The target is an acetyltransferase from Burkholderiaceae.

Target sequence: MSYEIIDATLLDPVARPLLDALQVEYATRYREFRPDSAASASEELVRYPAELFAPPEGAFIVIVLDGETVGGGAFKRYDATTAELKRIWTRADQRRQGVARRIVTELETRARRQGYRRIYLTTGFRQPEASGLYLNTGYEPLFDRSIAPEIHFRLPFGKDLLEPGRTDSLDDLRQSEPLGQP

Starting binder: MTNEEKLAKAIYLYRYLARLYRFIAKRLALVEGEGRDPEEAFELTEDLEHLAGEMIKTAARIIELEEKVAQ

The two are predicted to dock like this:
């Protein structure tokens, strides 16, 4: 068995399982925190502008195994030098098999080829597997890790694609620094 | 932890949340001004609502701790 990565759009049938799963997952995970917003947001998010996630500024991919969509992801422009990862998803029965890492790696390659220097992303505080993925693949947390994740709500991460491990190039993406920091 | 230590941590948290709030509010203004990304604008609005709630809770805790330290 081998995975196949395919370029896609929101309108492609191959993208439908990803969109359905993300809509359910978002509504399920954040219902207690944003009950009114989650319902309305889910409807709007399903119909997001496809052009944001298409070349030259973005990309949208799915990963297929045996004719079935088992994961996917996208990026859009965050700013002139930064791509923002979005819609990273893996079907439950394929989790812990490196599918999410393959998706992220492919998106990084495409973002660099499309002229971006950096990746930015946020992940939900109830998605510890996602945080682990990014920490283990060279992403820097852009938040104070001593503060409980639920206080943040969304956890930002960044990565320099040209000089992996370099962190000062991410300084303008940091959402906060403690007062009194030299 | 003493009440003085708890108070210091609550003040730190409040200042941290205020800086984070300003960062996100600045990003939201940019995104709304460009008008291209309603999904990001919605997410940033959710973030600001959450942070405002956390700041209110932290401010109340600071007031309580200041009273305890003053005793």
């Amino acid at each position: 068995m081998s995975y196949e990565i395919i370029d896609a759009t929101l309108l492609d049938p191959v993208a439908r399982p990803l969109l359905d799963a993300l809509q359910v997952e978002y509504a399920t995970r954040y219902r207690e925190f944003r009950p009114d917003s989650a319902a309305s947001a889910s409807e709007e998010l399903v119909r997001y502008p496809a052009e944001l996630f298409a070349p030259p500024e973005g990309a949208f991919i799915v990963i297929v195994l045996d004719g079935e969509t088992v994961g996917g992801g996208a990026f859009k422009r965050y700013d002139a030098t930064t791509a923002e990862l979005k819609r990273i998803w893996t079907r439950a029965d394929q989790r812990r098999q490196g599918v999410a890492r393959r998706i992220v790696t492919e998106l990084e390659t495409r973002a660099r080829r499309q002229g971006y220097r950096r990746i930015y992303l946020t992940t939900g505080f109830r998605q510890p597997e996602a945080s682990g993925l990014y920490l283990n693949t060279g992403y820097e947390p852009l938040f104070d890790r001593s503060i409980a994740p639920e206080i943040h709500f969304r956890l930002p991460f960044g990565k320099d694609l040209l000089e992996p491990g370099r962190t000062d190039s991410l300084d303008d993406l940091r959402q906060s620094e403690p007062l009194g920091q030299p | 932890m003493t009440n003085e230590e708890k108070l210091a941590k609550a003040i730190y948290l409040y200042r941290y949340l205020a800086r984070l709030y300003r960062f996100i509010a600045k990003r939201l203004a940019l995104v709304e001004g460009e008008g291209r990304d309603p999904e990001e604008a919605f997410e940033l609005t959710e973030d600001l609502e959450h942070l405002a709630g956390e700041m209110i809770k932290t401010a109340a805790r600071i007031i309580e701790l200041e009273e305890k330290v003053a005793q």

All structures here are computer models, and all binding outcomes are predicted from them rather than measured.

## Round 1: F23M+E43Q+E49D

Problem: Binder F23 rests against target L173, R174 and Q175. Binder E43 forms a salt bridge with target K86 and a backbone hydrogen bond to target R154, while binder E49 grazes target R34. Would dropping F23M+E43Q+E49D mean missing a better binder?

Solution: No, predicted binding declines sharply. Binder M23 keeps only target Q175, binder Q43 hydrogen-bonds to target K86, and binder D49 grazes target F33. The pose also shifts. Losing the ring or the charge pair could be responsible. The starting design remains the parent, the best design so far.

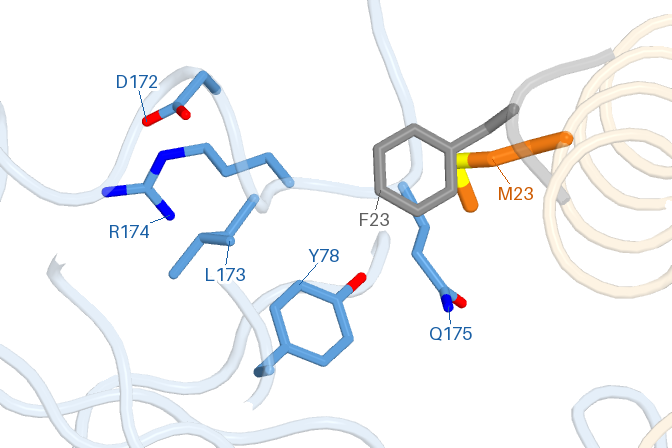
F23M beside target L173, R174 and Q175, with the old side chain gray, the new one orange and target residues blue. Throughout, dashed lines are the polar contacts of just the one model drawn; the text follows the consensus of the predictions, so the two can differ.

## Round 2: R19Y

Problem: Binder R19, in helix 1, leans on target L179. Which binds more strongly, R19Y or the parent?

Solution: Neither; the predictions look equivalent, so the parent stays. The tyrosine lies along target Q175, S176 and E177, apparently an even exchange.

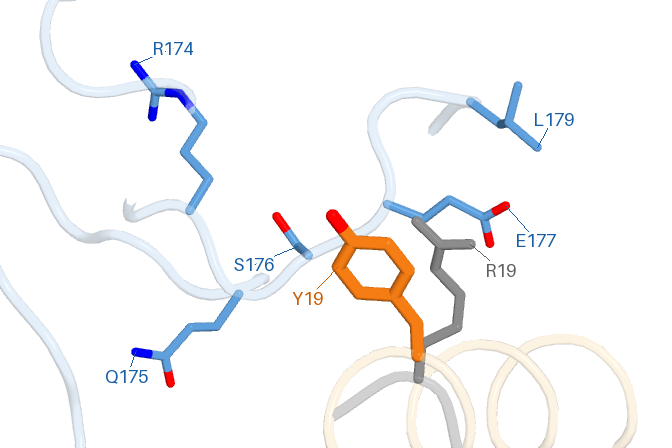
R19Y with target Q175, S176, E177 and L179.

## Round 3: H50V

Problem: Binder H50, in helix 2, hydrogen-bonds to the target backbone at E150 and I151 and sits against target F153. How does H50V change predicted affinity?

Solution: It falls steeply, and the variant cannot be placed reliably. Valine's side chain cannot form hydrogen bonds, so it probably removes an anchor. The parent keeps H50.

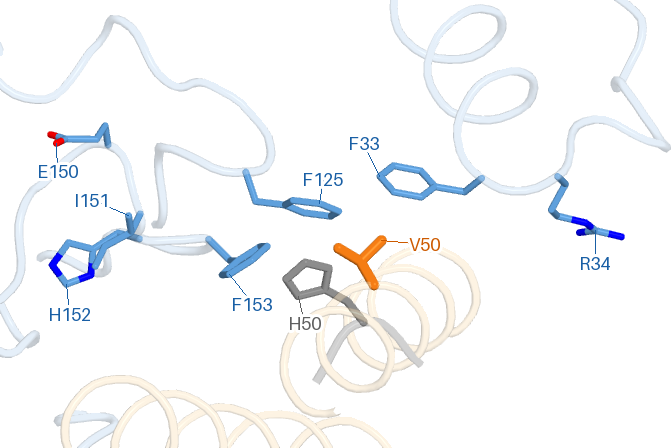
H50V with target E150, I151 and F153.

## Round 4: R19Q

Problem: R19Q replaces the binder arginine touching target L179. Would discarding it mean losing a better binder?

Solution: No, it is predicted to bind about the same. The glutamine touches target S176 and L179 and hydrogen-bonds to the target backbone at E177, while binder R36 nears the like-charged target R77. Position 19 seems tolerant, and the parent stays.

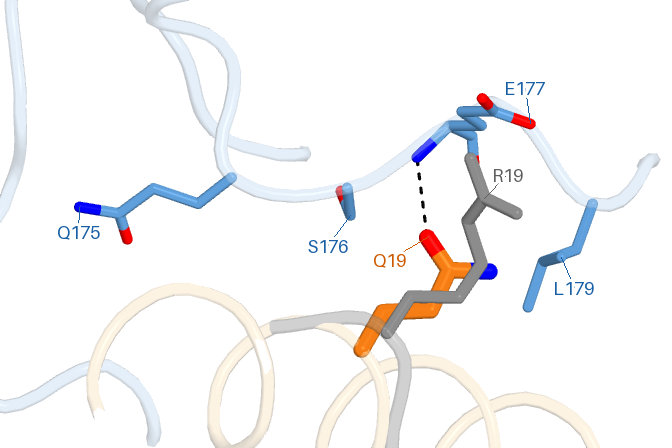
R19Q with target S176, E177 and L179.

## Round 5: R27L+E39K+E49K

Problem: Binder R27 lies against target Y78 and hydrogen-bonds to its backbone, close to the positive target K76. Binder E39 touches target L45 and pairs with target R87, and binder E49 grazes target R34. How does R27L+E39K+E49K rank against the parent?

Solution: The parent is predicted to bind far more strongly and stays. The variant has no dependable pose. A lysine facing target R87 could turn attraction into repulsion, although the other mutations may also hurt.

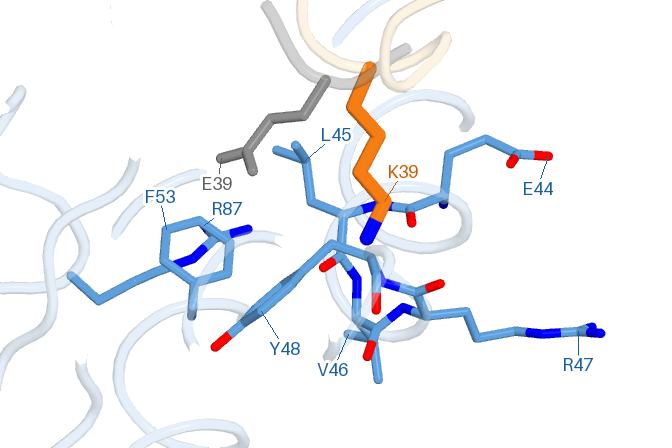
E39K laid onto the parent's pose, near target L45 and R87.

## Round 6: R15K

Problem: Binder R15, in helix 1, touches target L179. What does R15K do to predicted affinity?

Solution: It holds steady, and the parent stays. The lysine finds no lasting partner, and binder D37 stops packing against target K76, so these packing contacts appear dispensable.

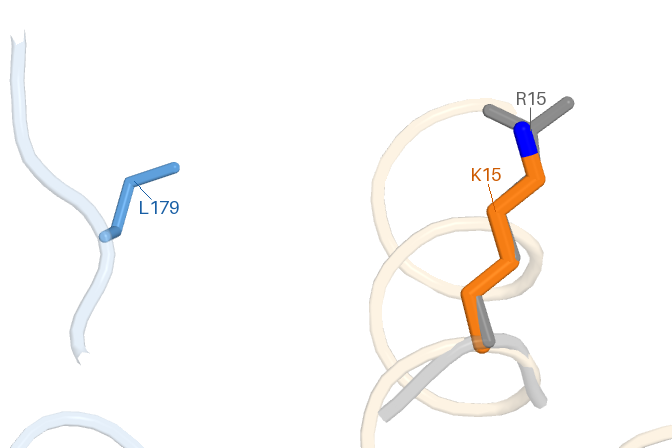
R15K with target L179.

## Round 7: R27P

Problem: R27P changes the binder's helix 1 arginine that holds target Y78. Would leaving it out mean missing a better binder?

Solution: No, predicted binding drops greatly, and no reliable pose emerges. Proline cannot reproduce the arginine's hydrogen bond and probably distorts the helix. The parent keeps R27.

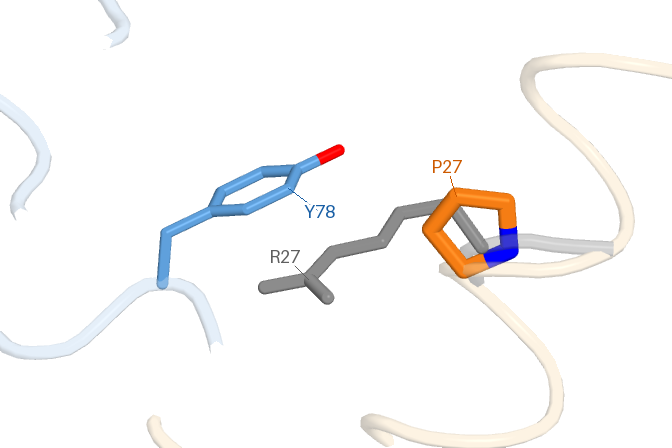
R27P laid onto the parent's pose, beside target Y78.

## Round 8: A18G+E32L+D47T

Problem: Binder A18 and E32, in helix 1, have no consistent target contact. Binder D47, in helix 2, packs against target R154 in a salt bridge. Which binds more strongly, A18G+E32L+D47T or the parent?

Solution: The variant is predicted to be stronger and becomes the parent. Binder G18 and L32 also lack steady contacts, binder T47 only brushes target F153 and R154, and binder R19 leaves target L179. These contacts do not explain the gain, and no single mutation can be credited.

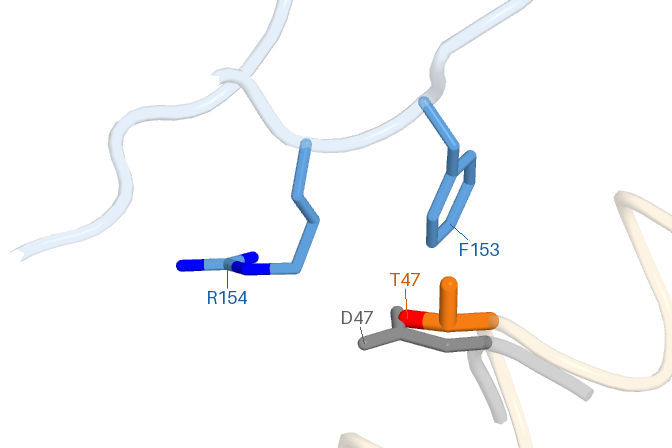
D47T with target F153 and R154.

## Round 9: F23N+I24H+H50N

Problem: Binder F23 covers target L173 to Q175, binder I24 grazes target Q175, and binder H50 bonds to the target backbone at E150 and I151. How does predicted affinity respond to F23N+I24H+H50N?

Solution: It falls sharply, so the parent stays. Binder N23 and H24 hydrogen-bond to target Q175, and binder L17 reaches target I151. However, position 23 loses target L173 and R174, and binder N50 keeps only target F153. The new polar contacts probably cannot replace what the original rings provide.

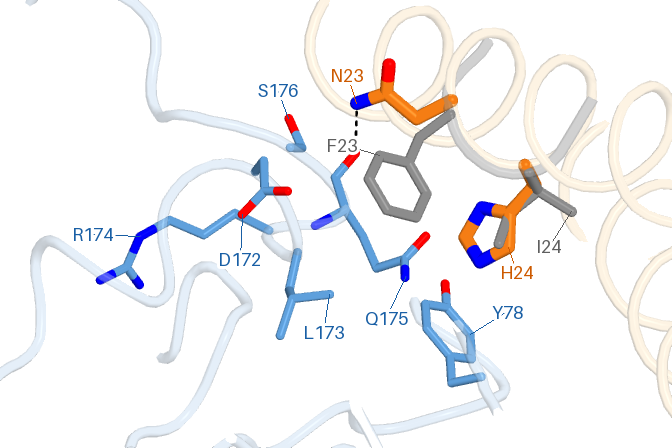
F23N+I24H with target L173, R174 and Q175.

## Round 10: E54D

Problem: Binder E54, in helix 2, lightly touches target I151. Would dropping E54D cost us a better binder?

Solution: No, predicted binding is far weaker, with no trustworthy pose, and the parent stays. Aspartate keeps the charge but is shorter and less suited to helices. That may matter, since so light a contact hardly explains the loss.

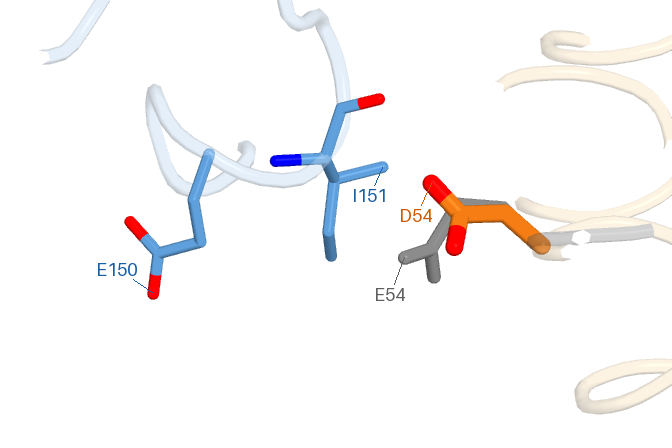
E54D laid onto the parent's pose, near target E150 and I151.

## Round 11: L20R

Problem: Binder L20, in helix 1, sits against target Q175 and S176. How does L20R rank against the parent?

Solution: The variant is predicted to bind more strongly and becomes the parent. The arginine hydrogen-bonds to target H152, Q175 and the R154 backbone, and lies against target P156 and Q175. Its long, polar side chain likely satisfies groups that leucine cannot. Elsewhere, binder R19 meets target E177, binder E39 meets target L45, and binder E40 gains a salt bridge to target K86.

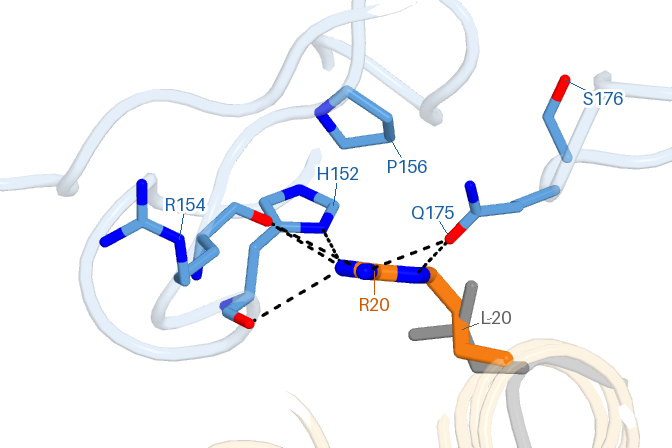
L20R with target H152, R154, P156 and Q175.

## Round 12: Y16R+F23H+E43A

Problem: Binder Y16 nestles among target D144, I147, H152 and S176, hydrogen-bonding to H152 and the D144 backbone. Binder F23 touches target L173 and Q175, and binder E43 pairs with target K86. How does Y16R+F23H+E43A change predicted affinity?

Solution: It falls a long way, and the parent stays. Binder R16 forms salt bridges with target D144 and E177 but loses target H152. Binder H23 keeps its neighbors and bonds to the target R174 backbone, while binder A43 loses target K86. The new charge pairs apparently cannot offset the losses, though the cause is not isolated.

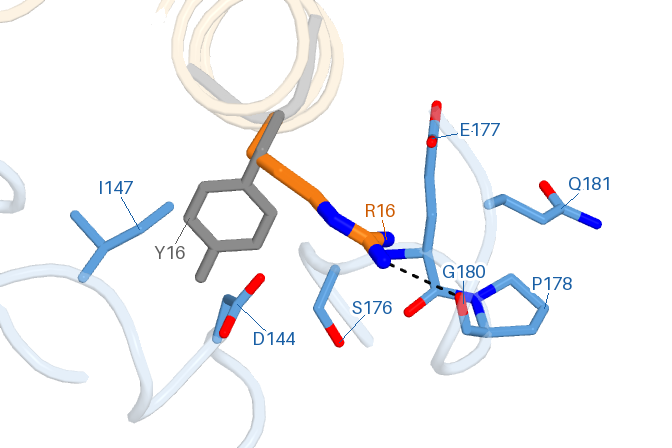
Y16R with target D144, I147 and E177.

## Round 13: R20Q+T47Y+E54Y

Problem: Binder R20 hydrogen-bonds to target H152, R154 and Q175. Binder T47 and E54 touch target F153 and I151, respectively. Would setting aside R20Q+T47Y+E54Y mean missing a better binder?

Solution: No, predicted binding declines steeply, and the parent stays. Binder Y47 adds hydrogen bonds to target Q175 and the R154 backbone, and binder Y54 still touches target I151, but binder Q20 retains only target Q175. Losing the arginine's network is a plausible cause, though the bulky tyrosines may contribute.

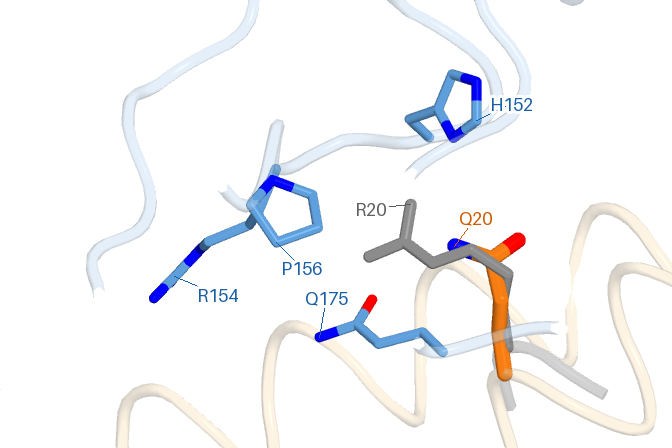
R20Q with target H152, R154, P156 and Q175.

## Round 14: L17M+R20M+E54I

Problem: Binder L17 grazes target I151, binder E54 rests on it, and binder R20 links target H152, R154 and Q175. Which binds more strongly, L17M+R20M+E54I or the parent?

Solution: The parent is predicted to be stronger and stays. Binder M17 and I54 both meet target I151. Binder M20 touches target H152 and Q175 but hydrogen-bonds only through its backbone, and binder E40 loses target K86. Added packing, including binder F23 against target R174, seems not to make up for the missing polar contacts.

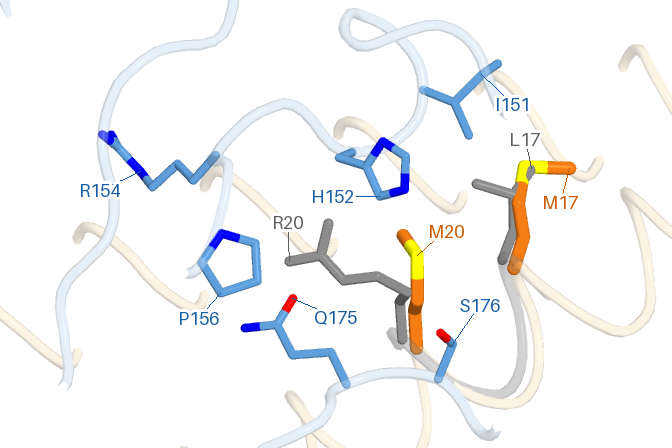
L17M+R20M with target I151, H152 and Q175.

## Round 15: I24L

Problem: Binder I24, in helix 1, just reaches target Q175. What happens to predicted affinity with I24L?

Solution: It holds steady, and the parent stays. Leucine makes the same glancing contact. Binder E39 stops touching target L45 and binder E40 loses its bridge to target K86, suggesting that neither interaction is essential.

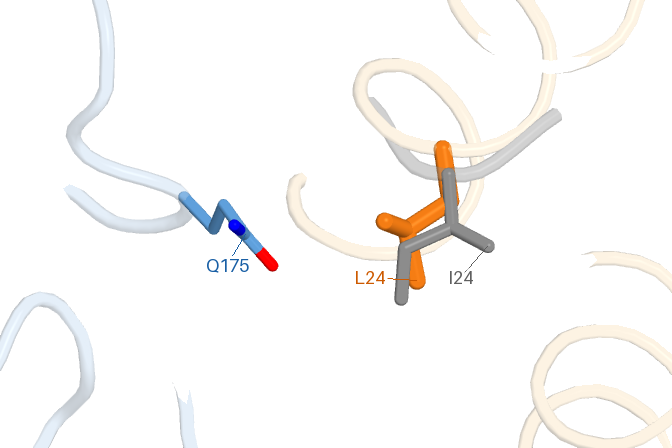
I24L with target Q175.

## Round 16: E49H

Problem: Binder E49, in helix 2, now lies against target F33. Would dropping E49H mean missing a better binder?

Solution: No, it is expected to bind about the same, so the parent stays. Histidine only skims target F33, suggesting that neither the packing nor the negative charge here contributes much.

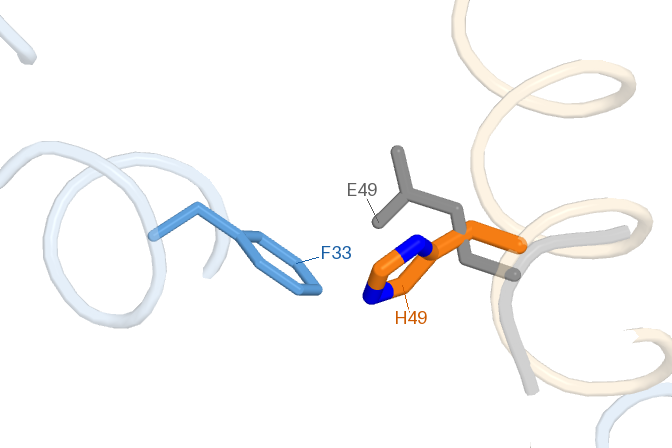
E49H with target F33.

## What the predictions favor

The best design carries A18G+L20R+E32L+D47T and is predicted to bind far better than the start, with a confidently modeled interface.

Final binder: MTNEEKLAKAIYLYRYLGRRYRFIAKRLALVLGEGRDPEEAFELTETLEHLAGEMIKTAARIIELEEKVAQ

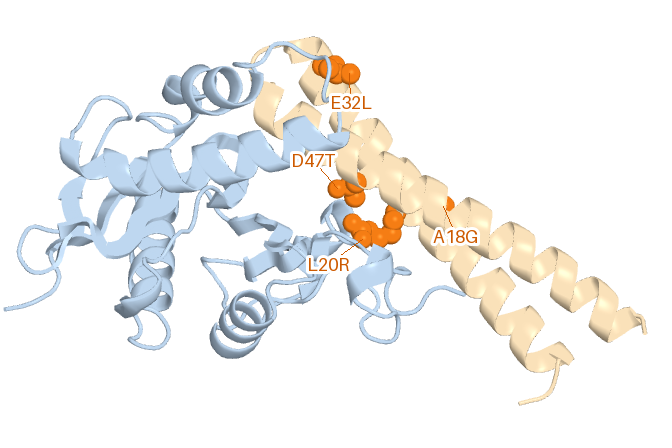
The final complex, with the target pale blue, the binder pale orange and side chains that differ from the start as orange spheres.

On binder helix 1, the predictions favor arginine at position 20, long enough to hydrogen-bond with target H152, R154 and Q175. It is the only gain traced to a single mutation. They also favor keeping binder R27 against target Y78. The aromatic binder residues Y16, near target D144 and H152, and F23, on target L173 and Q175, look valuable too, though they change only alongside other positions.

On binder helix 2, single mutations support H50, for its hydrogen bonds to the target backbone, and glutamate over aspartate at position 54. Combined mutations suggest keeping binder E39 and E43 acidic, opposite target R87 and K86, while position 47 accepts a small, neutral threonine.

Binder positions 15, 19, 24 and 49 tolerate the single replacements tried, without predicted gain. The predictions argue against proline within helix 1, lysine facing target R87, and giving up the side-chain hydrogen bonds of binder R20 or H50 for nonpolar packing.